The site on this target is awkward because it mixes two kinds of surface. Greasy and aromatic side chains form a patch that a binder must cover snugly, while lysines and an arginine crowd around it, rewarding negative charge and making stray positive charge risky. Between them run loops whose exposed backbone can be reached by hydrogen bonds. The target was the addiction module toxin RelE from Alteromonadales; RelE toxins are known for cutting messenger RNA on the ribosome. The binder was a nanobody, a single antibody domain that makes contact mainly through three loops, CDR1 to CDR3. All the structures and binding effects described here were computed by a prediction model; none was measured in a laboratory.

Target, RelE: MTEKLKNKHVGTHFTVEHCDKAIDSFEDALVSVSPHKKKKTVTNAIIQLIDRLANGKRMSKENFPQEGNLPQGKGKFNAFKKIPVRAYCWLSTKHPNTYFISHYTYKDKQKLDKRDIDKVHANWNSKEK

Starting nanobody: QVQLVESGGGLVRTGGSLRLSCAASGSSLSSYVVKWYRQAPGLQREWIATIPPEMEPNYASSVEGRFTGSRENEETVYLYLNNLEPEDTAVYYCEVYDSKTGRNYWGQGTQVTVSS

The two are predicted to dock like this:
Amino acid sequence: MTEKLKNKHVGTHFTVEHCDKAIDSFEDALVSVSPHKKKKTVTNAIIQLIDRLANGKRMSKENFPQEGNLPQGKGKFNAFKKIPVRAYCWLSTKHPNTYFISHYTYKDKQKLDKRDIDKVHANWNSKEK
Amino acid sequence: QVQLVESGGGLVRTGGSLRLSCAASGSSLSSYVVKWYRQAPGLQREWIATIPPEMEPNYASSVEGRFTGSRENEETVYLYLNNLEPEDTAVYYCEVYDSKTGRNYWGQGTQVTVSS
């Protein structure tokens, strides 16, 4: 059975919630994943990472690095750093115990992109202001 | 129900250091995400750090590079305050969320005073 991303994942430590169009961006990133059967494997891996995060389980520096700065001195945002799909997320200061997933990208490079930073900041402004 | 106790505050000169502690009465903090806040007189409570189990801490930009969260044992979560400045003068609080009760719990705070 194919699992799908839920908009909101509630765990023992955090709620992990997708920003507007974040799930759409996941579907867009999956287009680049081949062969087709790997899309299910990637989806399941992402669901597992979200569940681990929501339950406060170990997330290594290699798999969950801090990336760029959030606006207004509110800390840094993280990525799920697992090839081939990357997600960017941050821990809310306004919403208690909530991680927001900004968006997903298909990852064929290692560096944080200005376009990704801009998307994180736009989504942060939408959720935190 | 979680009962938190902060300790380690005090009076220190500019440039000094302190180590704050957060402990839960009768239990460990090994599975809790611990957040640190501070409140200076007449100001709103300010988030300054989040120290999850098994993940890297995150810091407000006002304290990044000077303050360090640490889990050195299963019972106590520490916040090391280095290169303290007068604007760091505040009551410091730790806070956890307990999924069993669905509530956030706060300690009563520990005073940090930084003199010129």

Both chains are numbered sequentially as shown. In the starting model, the nanobody's Val33 (CDR1) lay against the target's Phe14, and Met55 (CDR2) covered Phe14, Leu53, Gly56 and Met59. Glu56 and Glu64 formed salt bridges with the target's Lys61 and Lys76. Tyr97 (CDR3) rested on Asn97, and the framework's Trp47 covered Lys74 and Thr93.

The first mutant carried Asn58→His in CDR2. Asn58 had sat against the target's Gly75, and its side chain hydrogen-bonded to the backbone of Lys76. The His58 mutant's engagement with the target was predicted to intensify, a plain gain, and it became the best design so far. His58 turned to Leu91 and hydrogen-bonded to Tyr99, probably because its ring can offer both a flat face and a polar edge.

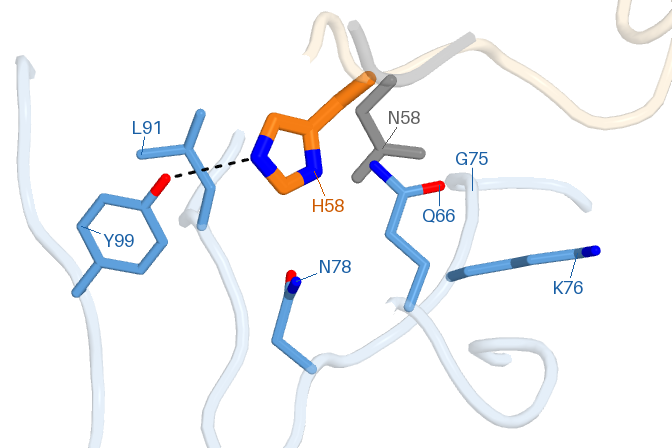
Asn58→His near the target's Leu91, Tyr99, Gly75 and Lys76, with the old side chain in gray, the new one in orange and the target's residues in blue. Throughout, dashed lines are the polar contacts of just the one model drawn; the text counts only contacts that most of the models share.

The next mutant combined Val33→Leu in CDR1 with Tyr97→Ser in CDR3. Val33 touched Phe14; Tyr97 covered the target's Pro96 and Asn97. Once both swaps were in place, the binder was predicted to bind far more loosely, so neither was kept. Leu33 reached Phe14 and Leu91, but Ser97 made only slight contact with Asn97, and CDR2 contacts with Phe14 and His13 disappeared. Losing the tyrosine's broad aromatic face may have contributed, though the pair doesn't show which swap did the harm.

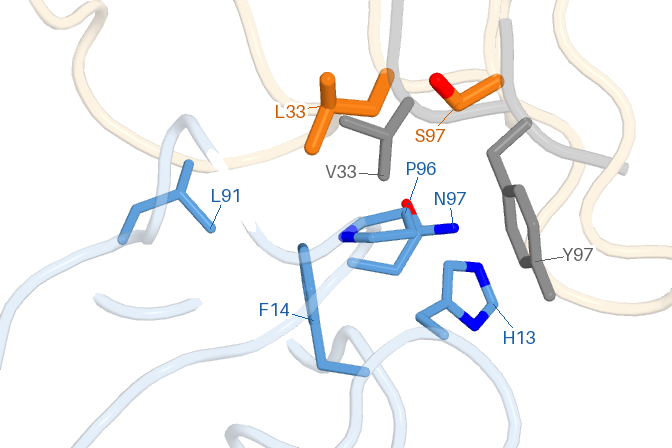
Val33→Leu and Tyr97→Ser, shown with the target's His13, Phe14, Leu91, Pro96 and Asn97.

Val33→Met then came alone, again replacing the small side chain resting on Phe14. With Met33, predicted binding weakened severely, and Val33 stayed. Met33 actually touched more of the target, adding Leu91 and Asn97 to Phe14, while Pro52 lost Phe14 and Glu54 lost its hydrogen bond to the backbone of Arg58. The longer side chain was perhaps too big for the space, pushing CDR2 out of place.

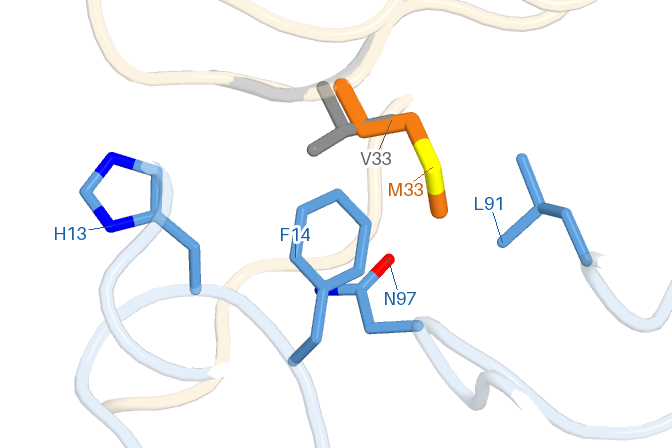
Val33→Met beside the target's Phe14, Leu91, Asn97 and His13.

Glu54→Arg reversed a charge in CDR2. The Glu54 side chain hydrogen-bonded to the backbone of the target's Arg58 and lay against that residue. Modeling suggested that the Arg54 mutant roughly retained its affinity for the target, so the best design so far was unchanged. Arg54 still lay along Arg58, now bonding to the backbone of Gly56, with a further backbone-to-backbone bond to Met59. Bonds to backbone depend less on the sign of the side chain's charge, which may be why the reversal was tolerated.

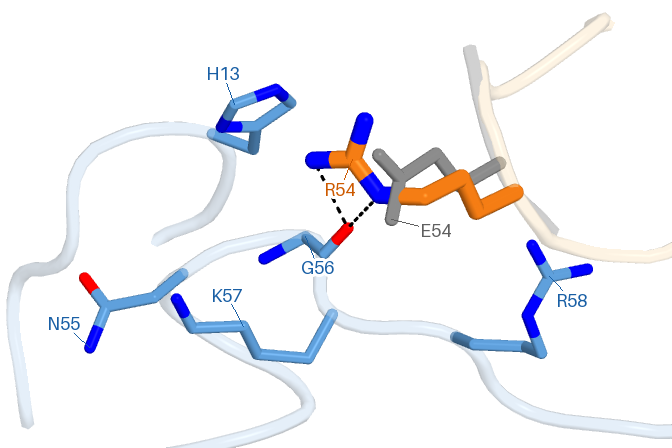
Glu54→Arg near the target's Gly56, Lys57, Arg58, Asn55 and His13.

Pro57→Lys changed a CDR2 residue whose backbone hydrogen-bonded to the target's Gln66. After this swap, the binder was predicted to bind more loosely, a plain loss, and Pro57 was retained. Lys57 kept the backbone bond, but Ser31 lost its bond to His13 and Glu54 its bond to Arg58. The contacts explain little directly; added positive charge near a lysine-rich surface is one possible reason.

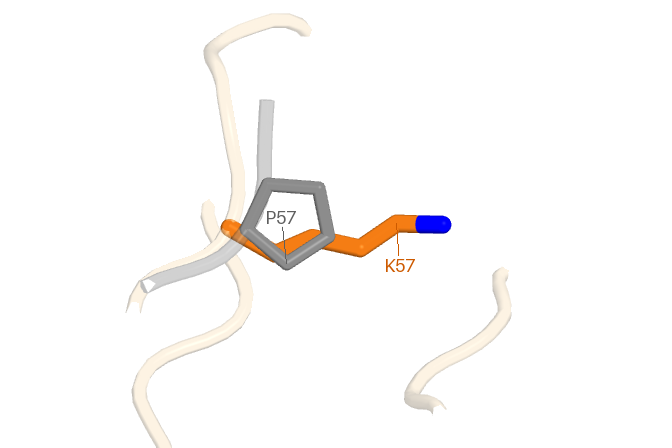
Pro57→Lys in CDR2, with no target residue close enough to be drawn.

Val33→Asn put a polar amide where valine had covered Phe14. Engagement of the target by the Asn33 mutant was predicted to wane sharply, and the swap was dropped. The model gave no reliable placement for the mutant, so no new contacts can be read from it. An amide is a poor match for an aromatic neighbor that valine had covered with a nonpolar surface.

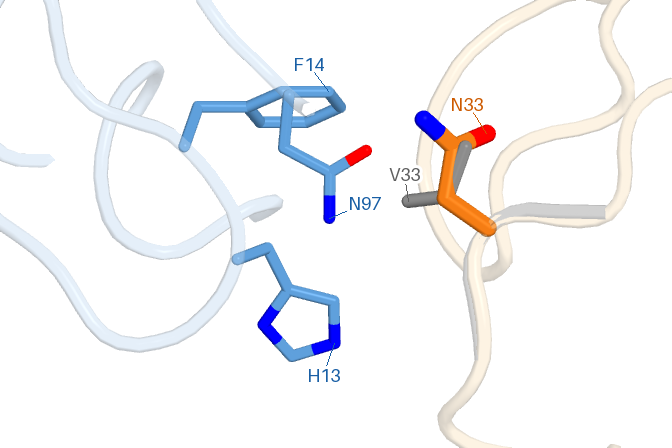
Val33→Asn laid onto the earlier design's pose, with the target's His13, Phe14 and Asn97.

Pro53→Asn changed a CDR2 residue resting on the target's His13. The Asn53 mutant's engagement with the target was predicted to fade greatly, and Pro53 stayed. Asn53 formed a hydrogen bond to His13 in place of the proline's contact. That new bond evidently didn't compensate in the model, perhaps because proline's nonpolar surface suited the spot better; the contacts alone don't account for so large a drop.

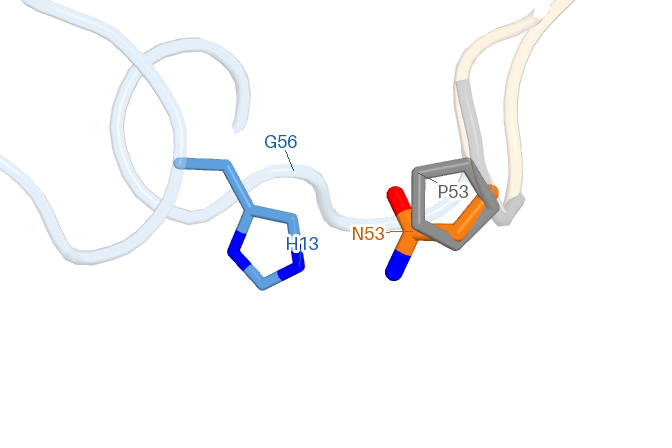
Pro53→Asn beside the target's His13 and Gly56.

Ser31→Thr was a small swap in CDR1, where the backbone of Ser31 hydrogen-bonded to His13. Once Thr31 was adopted, the binder was predicted to bind about as before, and the best design so far still stood. The bond to His13 remained, as might be expected when the backbone makes it and the side chain gains only a methyl group.

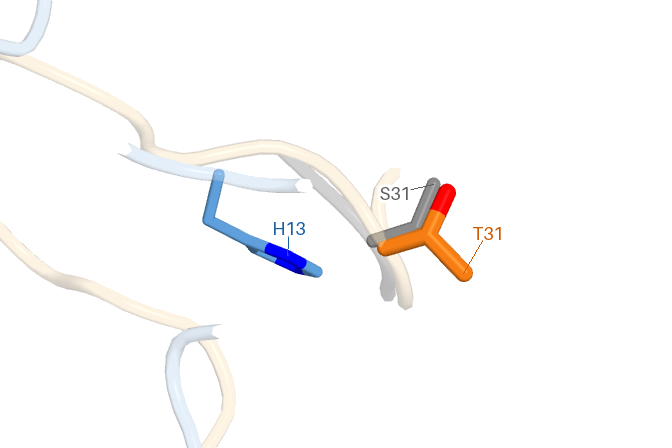
Ser31→Thr next to the target's His13.

Ser31→Asn tried a larger polar side chain at the same place, where the backbone bond to His13 was again at stake. With Asn31, predicted binding held roughly steady, and Ser31 was kept. Only a slight contact with His13 remained, and Glu54 also lost its bond to the backbone of Arg58. These bonds may therefore contribute little.

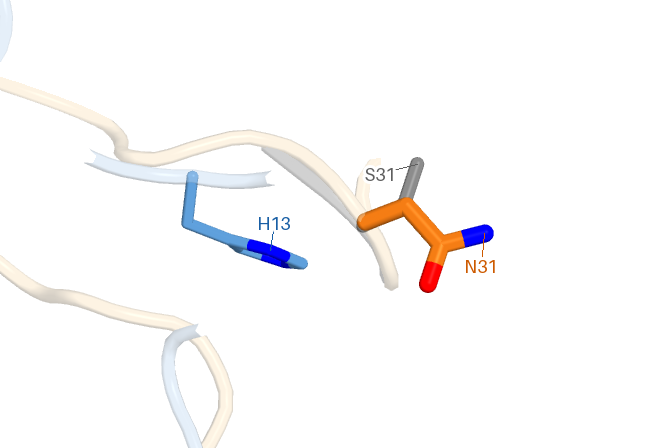
Ser31→Asn next to the target's His13.

Another mutant joined Ser31→Lys to His58→Asp. Ser31 offered its backbone bond to His13, while His58 touched Leu91 and hydrogen-bonded to Tyr99. Modeling suggested that the double mutant lost much of its affinity for the target, so neither swap was carried forward. Lys31 kept the backbone bond. Asp58 returned to Gly75 and the backbone of Lys76, much as the original Asn58 had. Losing the histidine's aromatic ring is a plausible cause, but the two effects can't be separated.

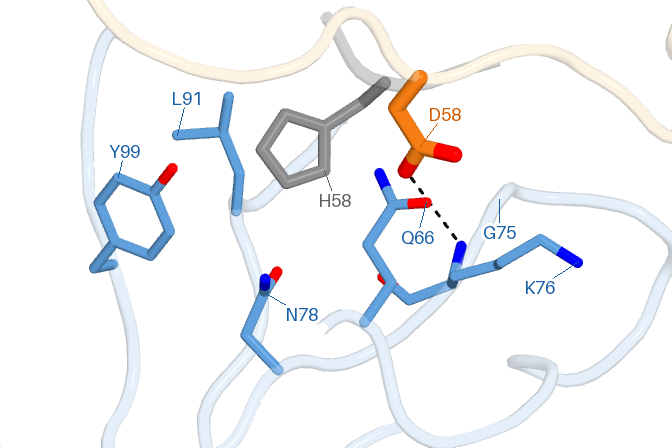
His58→Asp near the target's Leu91, Tyr99, Gly75, Lys76, Gln66 and Asn78.

Met55→Leu exchanged one greasy CDR2 side chain for another. In the best design so far, Met55 covered Leu53, Gly56, Phe64 and Tyr99. After the swap, the binder was predicted to bind tighter, a plain gain, and Leu55 was carried forward. It touched Phe14, Leu53, Gly56, Met59 and Tyr99, even though the Ser31 bond to His13 was lost. Leucine's branched, nonpolar shape probably suited this greasy patch.

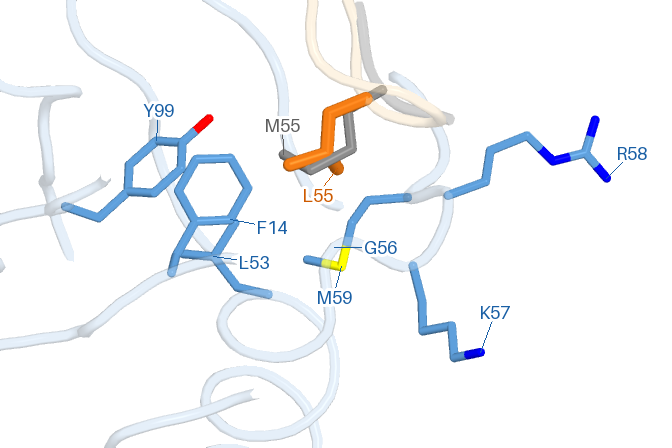
Met55→Leu among the target's Phe14, Leu53, Gly56, Met59 and Tyr99.

Leu55→Val trimmed that same side chain, which was now touching those five residues. Engagement of the target by the Val55 mutant was predicted to wane, a plain loss, and Leu55 remained. Val55 reached only Leu53 and Gly56, while Glu56 showed a salt bridge with Lys61. The shorter side chain probably left part of the patch uncovered.

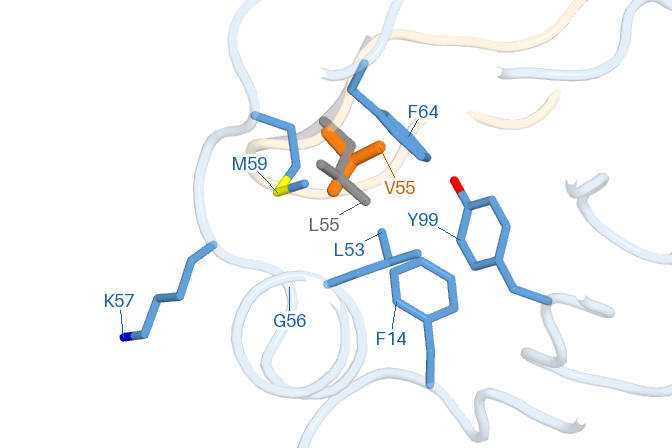
Leu55→Val near the target's Phe14, Leu53, Gly56, Met59 and Tyr99.

The following mutant paired Leu55→Phe with Tyr97→Lys. Leu55 filled the greasy patch, and Tyr97 covered Pro96 and Asn97. The double mutant's engagement with the target was predicted to fade drastically, and both swaps were dropped. No dependable placement emerged for either new side chain. Phenylalanine's bulk and the loss of tyrosine's aromatic ring are both possible causes, and this mutant can't tell them apart.

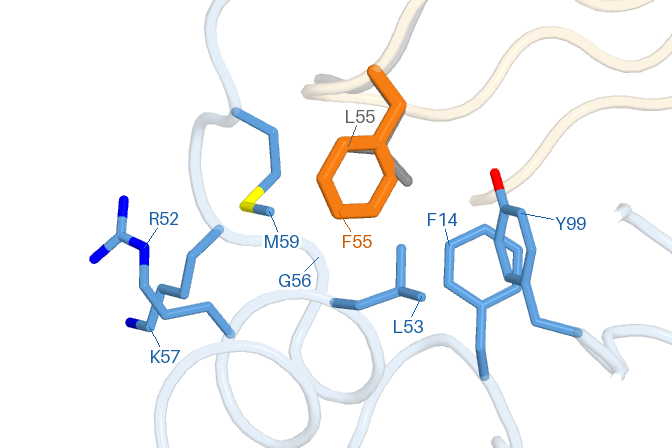
Leu55→Phe with the target's Phe14, Leu53, Gly56, Met59 and Tyr99.

Ser99→Arg and Asn104→Thr were made together in CDR3, where neither old residue had a steady contact with the target. Once both were adopted, the binder was predicted to bind more tightly, a plain gain, and the pair joined the best design so far. Arg99 hydrogen-bonded to the backbone of Gly11 and to Thr15, and lay against His13 and Phe14. Thr104 still touched nothing steadily. Arginine's long, polar reach is the likelier reason, though neither swap was tested alone.

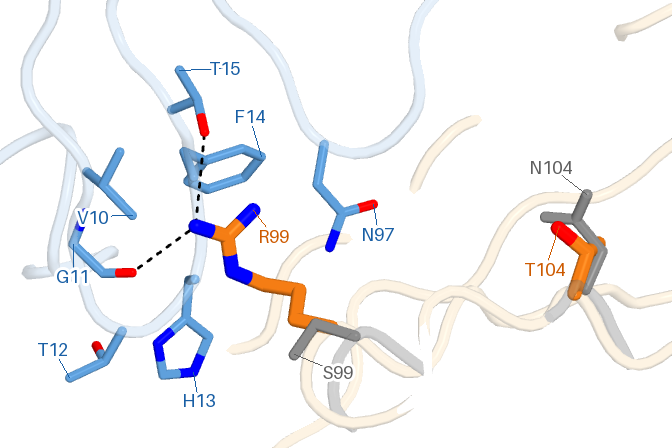
Ser99→Arg and Asn104→Thr, with the target's Gly11, His13, Phe14 and Thr15.

Val33→Arg placed a long, charged side chain in CDR1, where Val33 now touched both Phe14 and Asn97. With Arg33, predicted binding weakened severely, and Val33 was kept. The model found no trustworthy placement, so its contacts remain unknown. Both the size and the charge of arginine seem ill-suited to this spot.

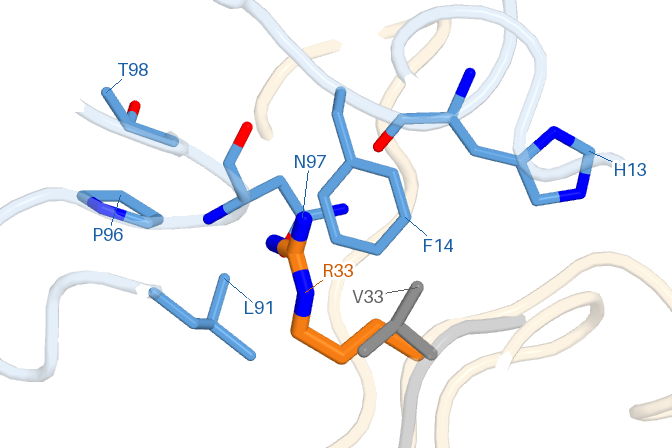
Val33→Arg laid onto the earlier design's pose, near the target's Phe14, Asn97, Leu91 and Pro96.

The best design overall carried His58, Leu55, Arg99 and Thr104, and was predicted to bind far better than the starting nanobody.

Best design: QVQLVESGGGLVRTGGSLRLSCAASGSSLSSYVVKWYRQAPGLQREWIATIPPELEPHYASSVEGRFTGSRENEETVYLYLNNLEPEDTAVYYCEVYDRKTGRTYWGQGTQVTVSS

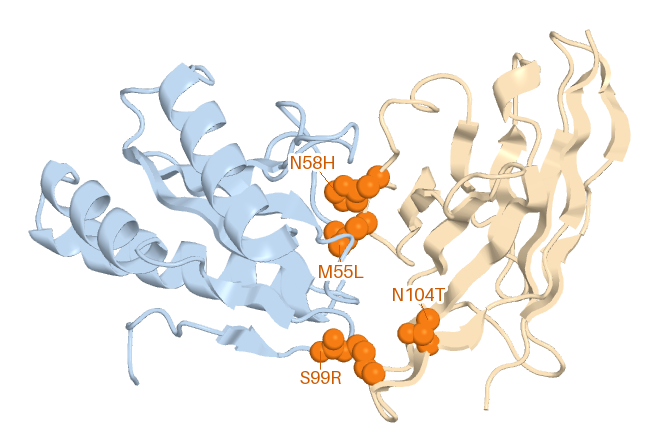
The whole complex, with the target in pale blue, the nanobody in pale orange and the side chains that differ from the start as orange spheres.

For this target, the predictions favor a compact, nonpolar core. Position 33 wants valine against Phe14: methionine, asparagine and arginine each fared far worse alone, and leucine did so alongside another swap. Position 55 wants leucine, which outdid both methionine and the shorter valine; phenylalanine remains doubtful because it was tried only in a pair. Proline is favored at 53 and 57. Histidine at 58 beat asparagine, using Leu91 and Tyr99, while aspartate was tested only with Lys31.

At the rim, Tyr97 looks worth keeping over Pro96 and Asn97, although both of its replacements came with other swaps. Arg99 is a promising way to reach Gly11 and Thr15, with the same caution about its partner. Positions 31 and 54 tolerated the single swaps tried. Glu56 and Glu64 suit the target's Lys61 and Lys76 by charge, but neither was varied. Above all, the predictions advise against putting bulk, polarity or charge at position 33, or trading a snug nonpolar contact for a lone hydrogen bond at position 53.